The surface this binder covers has two parts: an exposed strand running into a loop, and a neighboring patch of leucines and valines, many of them on a helix. It belongs to a DUF2922 domain-containing protein from Thermotogota.

Target sequence: MKTLNMRWYDAAQGKSKGLILRSPKDGLTQAEVQNVMDALVSLKVVPSNYVTDYASVIDKATNELFNLI

Starting minibinder, 79 residues: GSPARYYVEGEDGKKYELIAVYDSKKKILRVRMRRVDKNEWLEAEFKDLDGFNPKDIEEVLKIFKALLTLSGLSVVKLQ

Computed backbone of the complex, before any changes:
Amino acid sequence: MKTLNMRWYDAAQGKSKGLILRSPKDGLTQAEVQNVMDALVSLKVVPSNYVTDYASVIDKATNELFNLI
Amino acid sequence: GSPARYYVEGEDGKKYELIAVYDSKKKILRVRMRRVDKNEWLEAEFKDLDGFNPKDIEEVLKIFKALLTLSGLSVVKLQ
Repeated sequence: MKTLNMRWYDAAQGKSKGLILRSPKDGLTQAEVQNVMDALVSLKVVPSNYVTDYASVIDKATNELFNLI
Repeated sequence: GSPARYYVEGEDGKKYELIAVYDSKKKILRVRMRRVDKNEWLEAEFKDLDGFNPKDIEEVLKIFKALLTLSGLSVVKLQ
């Protein structure tokens, strides 16, 4: 299962906010993800004191790989 | 918490089901959307969200519209 994990950070409070999107498209660029994360701040879904911090794509296949053992 | 459920028509003329559930104790908003004739769900989870009204369809739509460009699901065309 692939997930896109996004995080914003507020340095003044030392706090984070996260968003996990399931089934992200392949080949996402840094710009595509940052633009959406910045848009969520501009739309006030994420409060304006938070800034885009990082994003990663995580692909877990844990159960299937070790079932052969 | 009962889910807020919406049915909307996309620019493709298809009907979409949108579901938003906010858990105020955990500060988690879960959102999901599908075209009603498909088994594919666009699913997302916001963590550490201090407040959200899932009955505010305009806010729910903002979330889905922003996330569509990142989705690998080919059947999701809400605009």

The binder's fourth strand pairs with the backbone of target Gly18, Ile20 and Arg22, while its helix lies over the hydrophobic patch. All structures and outcomes here are a model's predictions, not laboratory measurements. Each variant is built on the best design so far and compared with it.

## Variant 1: A44V/E45F

On the binder's pairing strand, Ala44 rests against target Leu21, and Glu45 shares a backbone hydrogen bond with target Ile20. What happens with the greasier A44V/E45F?

Result: The variant ranks far worse. Val44 still meets Leu21, but the backbone bonds to target Ile20 and Arg22 disappear. Disrupted strand pairing is the likely cause, and either replacement could be responsible.

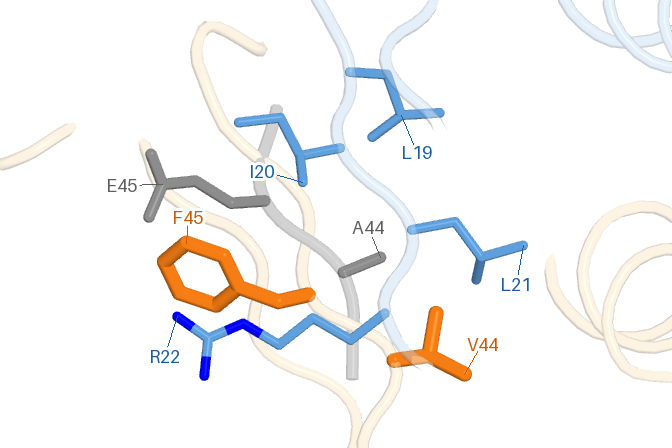
A44V/E45F beside target Leu19, Ile20, Leu21 and Arg22, with old side chains gray, new ones orange and target residues blue. These views use one predicted model apiece and draw its polar contacts as dashes; the description keeps to bonds found in a majority of the models.

## Variant 2: A66Q

Ala66, in the binder's helix, sits against target Leu40. How does the longer, polar side chain of A66Q fare?

Result: It is expected to hurt. Gln66 only grazes target Val36, and the binder shifts, gaining contacts with target Leu43 and Val45 but losing its backbone bond to Arg22. An amide probably suits this oily surface poorly.

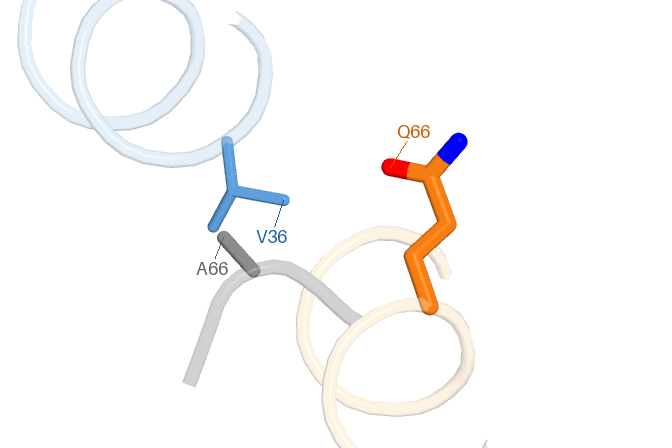
A66Q near target Val36, with the old binder laid onto the new pose.

## Variant 3: Y7I/L49I/A66Q/G72S

Binder Tyr7 has no steady target contact, Leu49 brushes target Lys17 and Val45, Ala66 meets Leu40, and Gly72 bonds to the Ser23 backbone. What does replacing all four do?

Result: The combination is computed to be unfavorable. Ile49 leans on Val45 and Ser72 keeps the backbone bond, but the binder shifts with the same gains and losses as under A66Q alone, which points to the glutamine.

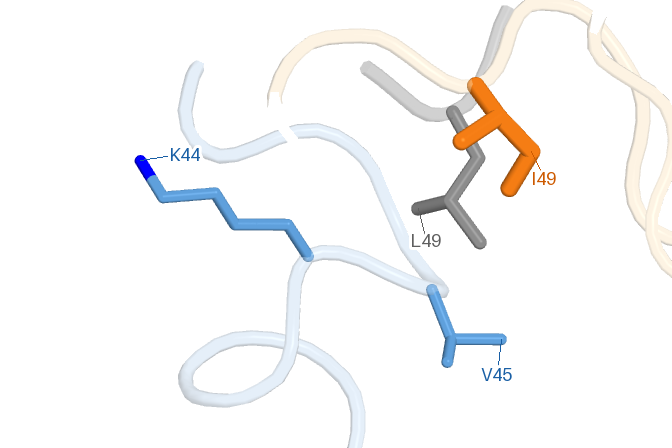
L49I near target Lys44 and Val45, with the old binder overlaid on the new pose.

## Variant 4: F46R/I63Y/L70W/S71W

Binder Phe46 touches target Leu19, Leu40 and Val45, and binder Ile63 shares Val45. Binder Leu70 nestles among target Leu4, Glu32, Val33 and Val36, while its neighbor Ser71 skims the target loop. How do an arginine and three aromatics fare here?

Result: They are predicted to be severely damaging. The binder can no longer be placed reliably, so new contacts cannot be read. Charge and bulk in the hydrophobic patch are plausible causes.

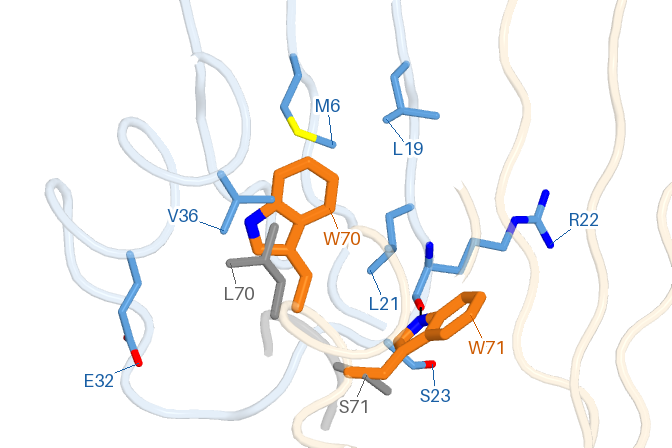
L70W/S71W amid target residues including Met6, Leu21, Ser23 and Val36.

## Variant 5: L42F/E45R

Back on the binder's strand, Leu42 contacts target Leu21 and Glu45 pairs with target Ile20. What follows from L42F/E45R?

Result: This pair ranks worse. Phe42 retains Leu21, but Arg45 loses the bond to Ile20. Both variants that replace Glu45 lose this bond, hinting that glutamate supports the pairing, though neither isolates it.

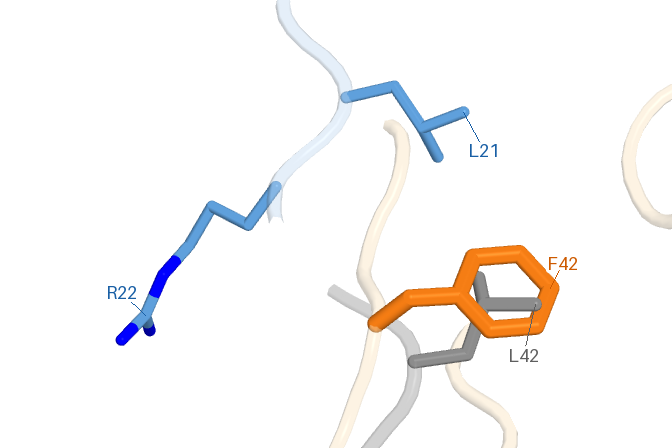
L42F beside target Leu21 and Arg22.

## Variant 6: E58S/G72S

Glu58, in the binder's helix, makes no lasting target contact. Gly72, in the following loop, bonds backbone to backbone with target Ser23. What do two serines change?

Result: They are expected to help, and E58S/G72S is carried forward. Ser72 keeps the original bond, adds one from its hydroxyl to the Ser23 backbone, and touches target Lys25. That probably explains the gain, although Ser58 could contribute without touching the target. In variant 3, A66Q may have masked any benefit.

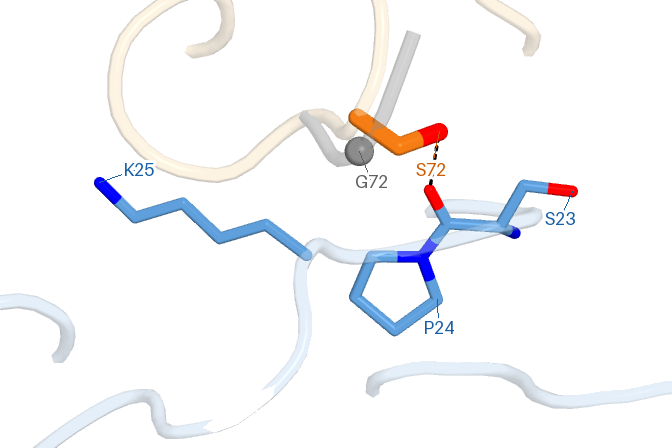
G72S beside target Ser23, Pro24 and Lys25.

## Variant 7: D48E/L70W

Binder loop residue Asp48 hydrogen-bonds with target Lys17. Binder Leu70 now sits among target Leu4, Leu21, Leu28, Val33 and Val36, and bonds to the Lys25 backbone. What if both grow?

Result: The change is predicted to be harmful. Glu48 forms a salt bridge with target Arg7, but the binder shifts and Trp70 moves toward target Met6, Leu19 and Leu40, giving up its Lys25 bond. Tryptophan may be too large for leucine's niche.

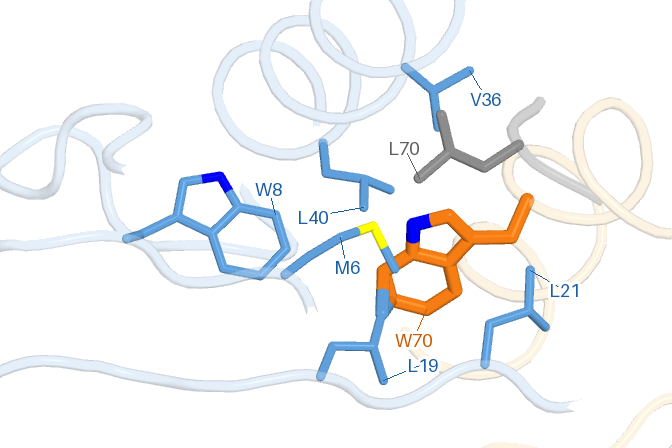
L70W near target Met6, Leu19, Leu21 and Leu40, with the old binder laid onto the new pose.

## Variant 8: A44L/L49Y/A66L/L67F

Binder Ala44 and Ala66 contact target Leu21 and Leu40, respectively. Binder Leu49 only brushes target Lys17 and Val45, as binder Leu67 does Leu19 and Leu21. How does enlarging all four play out?

Result: It ranks far worse. Tyr49 finds no steady partner, but the other three all gain contacts, with Phe67 reaching target Met6, Leu19, Val36 and Leu40. Binder Leu70 trades target Leu4 for Glu32. The contacts alone do not explain so large a drop; crowding is one possibility.

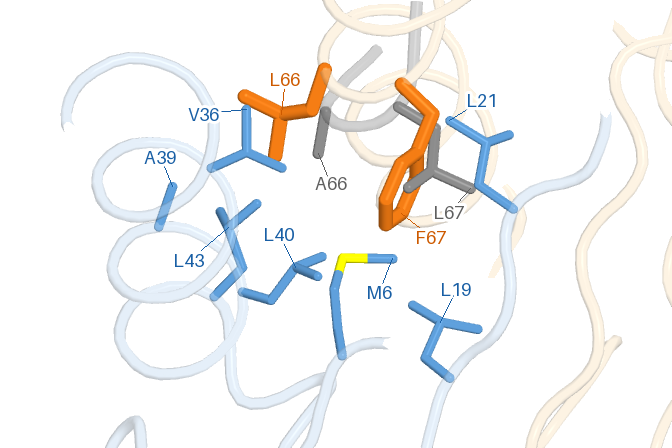
A66L/L67F facing target residues including Met6, Leu19, Ala39 and Leu40.

## Variant 9: E59K

Glu59, in the binder's helix, has no steady partner on the target. Does reversing its charge with E59K matter?

Result: The replacement is predicted to be advantageous and joins the best design so far. Lys59 hydrogen-bonds to the backbone of target Leu43 and lies against Val45. Lysine seems suited to the end of this target helix, offering an amine to a backbone carbonyl and a hydrocarbon stem to the valine.

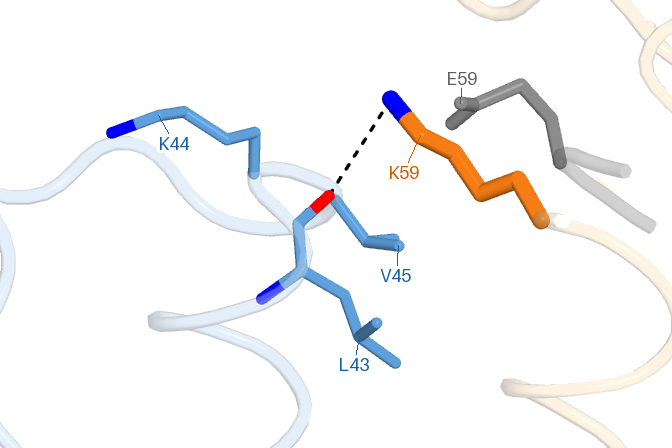
E59K beside target Leu43, Lys44 and Val45.

## Variant 10: I63F

One turn along the binder's helix, Ile63 touches target Val45. What does the aromatic ring of I63F do?

Result: It is computed to be unfavorable. Phe63 reaches target Leu19 and Leu40 as well as Val45, but binder Phe46 loses Leu40 and Lys59 loses its bond to Leu43. The ring apparently competes for space that Phe46 already fills.

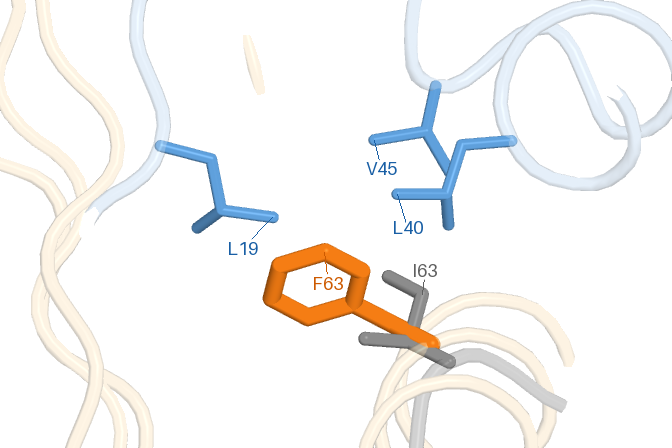
I63F against target Leu19, Leu40 and Val45.

## Variant 11: P3S/K25N

The binder's own Pro3 and Lys25 lie in loops with no steady target contact. Does P3S/K25N make a difference?

Result: The pair is predicted to be harmless, ranking about the same, and is not kept. Neither new residue engages the target, which probably explains why.

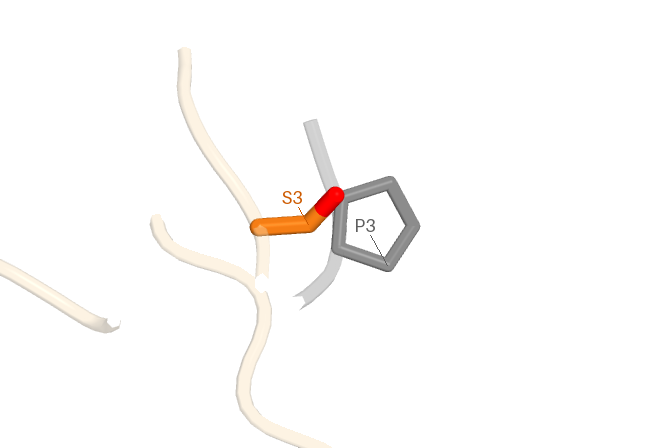
P3S, with no target residue close enough to draw.

## Variant 12: E43F/I63L/S71I/S72L

Binder Glu43 forms both a backbone bond and a salt bridge with target Arg22. Binder Ile63 meets target Val45, Ser71 skims the target loop, and Ser72 bonds twice to Ser23. What comes of four hydrophobic replacements?

Result: They are expected to hurt badly. Phe43 keeps the backbone bond but cannot form the salt bridge, Leu63 loses Val45, and Leu72 loses both bonds to Ser23. Ile71 gains target Leu21, but the combined losses likely outweigh that.

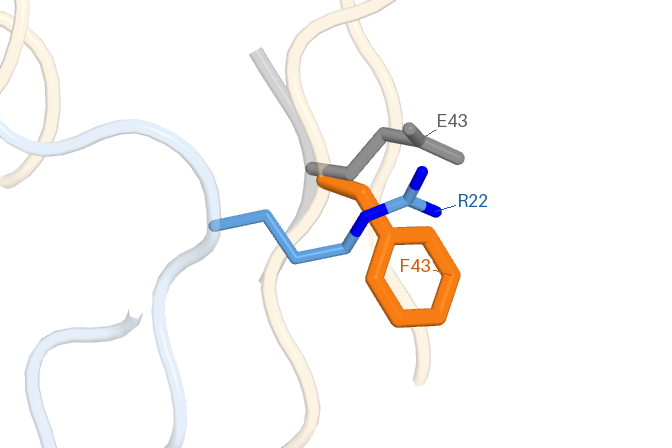
E43F beside target Arg22.

## Variant 13: K14N/K47Q/L49I/F64I

Binder Lys47 pairs with target Gly18, and Leu49 now rests on target Val45. Binder Lys14 and Phe64 make no steady contact across the interface. How does this set of replacements compare?

Result: It ranks better, and all four are carried forward. Gln47 preserves the pairing, Ile49 only grazes Val45, and Asn14 and Ile64 stay off the target. Binder Phe52, Ile63 and Leu70 gain target Val45, Leu40 and Leu28, respectively, while Lys59 loses Val45. Subtle repacking may be responsible, but no single replacement can take the credit.

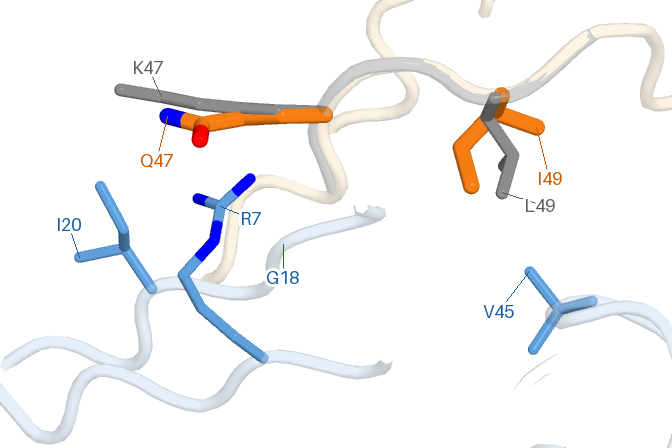
K47Q/L49I near target Arg7, Gly18, Ile20 and Val45.

## Variant 14: P3S/V21D/D48G/A66I

Binder Pro3 and Val21 lack steady target contacts, Asp48 bonds with and leans on target Lys17, and Ala66 now just brushes target Val36. What is the net effect of replacing them?

Result: The set is predicted to be tolerated, with no real change in rank, and is not adopted. Ile66 contacts target Val36, Ala39, Leu40 and Leu43, while Gly48 keeps only the backbone bond. Binder Phe52 and Ile63 lose their newly gained contacts, so the effects may cancel.

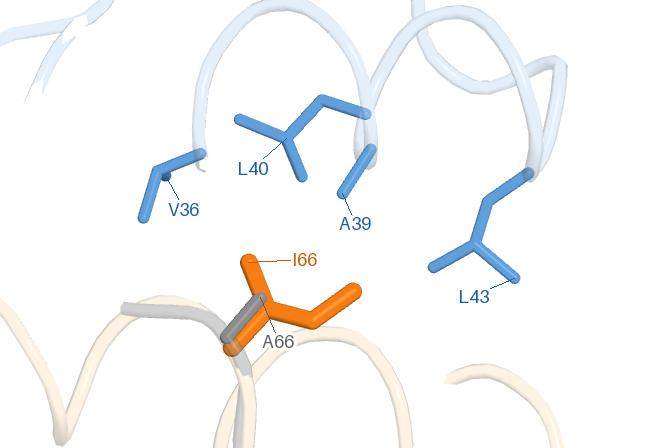
A66I facing target Val36, Ala39, Leu40 and Leu43.

## Variant 15: L67I

Leu67, in the binder's helix, lightly touches target Leu19, Leu21, Val36 and Leu40. What happens when L67I moves the side chain's branch point?

Result: The ranking holds about level, and leucine stays. Ile67 settles against Leu19 and Leu21, but binder Leu42 loses Leu21, perhaps an even trade.

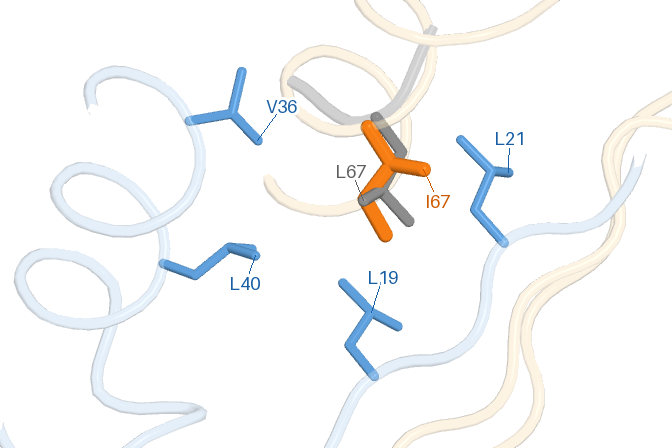
L67I near target Leu19, Leu21, Val36 and Leu40.

## Variant 16: L18I

Leu18, on the binder's second strand, has no lasting target contact. How does L18I fare?

Result: It is computed to be neutral and is not retained. Ile18 also stays off the target, so this conservative replacement probably leaves the interface alone.

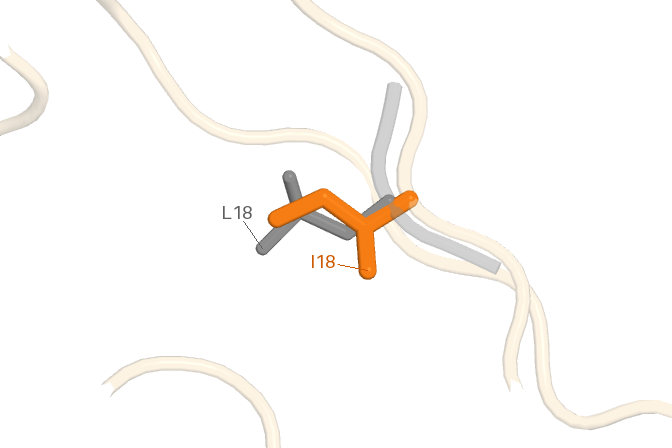
L18I, with no target residue near enough to show.

## What this target wants

The best design overall is variant 13, which carries K14N/K47Q/L49I/E58S/E59K/F64I/G72S and ranks far better than the start.

Final sequence: GSPARYYVEGEDGNKYELIAVYDSKKKILRVRMRRVDKNEWLEAEFQDIDGFNPKDISKVLKIIKALLTLSSLSVVKLQ

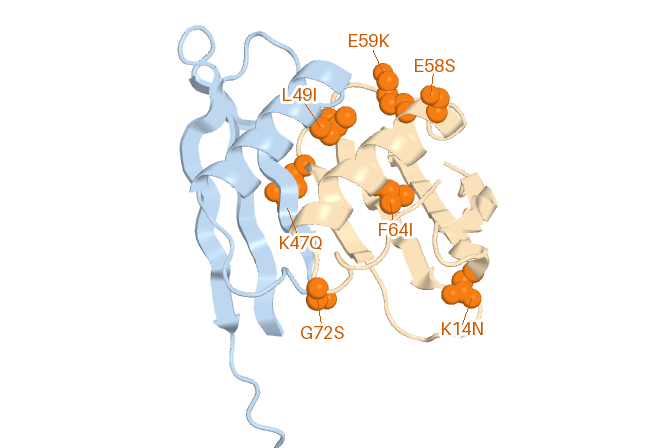
The final complex, with the target pale blue, the binder pale orange and side chains that differ from the start as orange spheres.

The predictions favor an intact strand pairing, with binder positions 43, 45 and 47 bonded to target Arg22, Ile20 and Gly18. Glutamate, glutamate and glutamine serve there, with Asp48 and Asp50 engaging target Lys17. The hydrophobic surface calls for closely fitted side chains: binder Leu42 and Ala44 on target Leu21, Phe46 and Ile63 on Leu40 and Val45, and Leu70 in the niche around Val33 and Val36.

At the edges, the predictions favor side chains that hydrogen-bond to the target backbone: lysine at binder position 59 and, probably, serine at 72. They disfavor glutamine at 66, where alanine serves and isoleucine is tolerated in combination, and phenylalanine at 63. Combinations that replace Glu45, put tryptophan at 70, swap polar contacts for greasy ones or enlarge several interface residues at once also rank worse. On this surface, extra bulk can add contacts without improving predicted binding.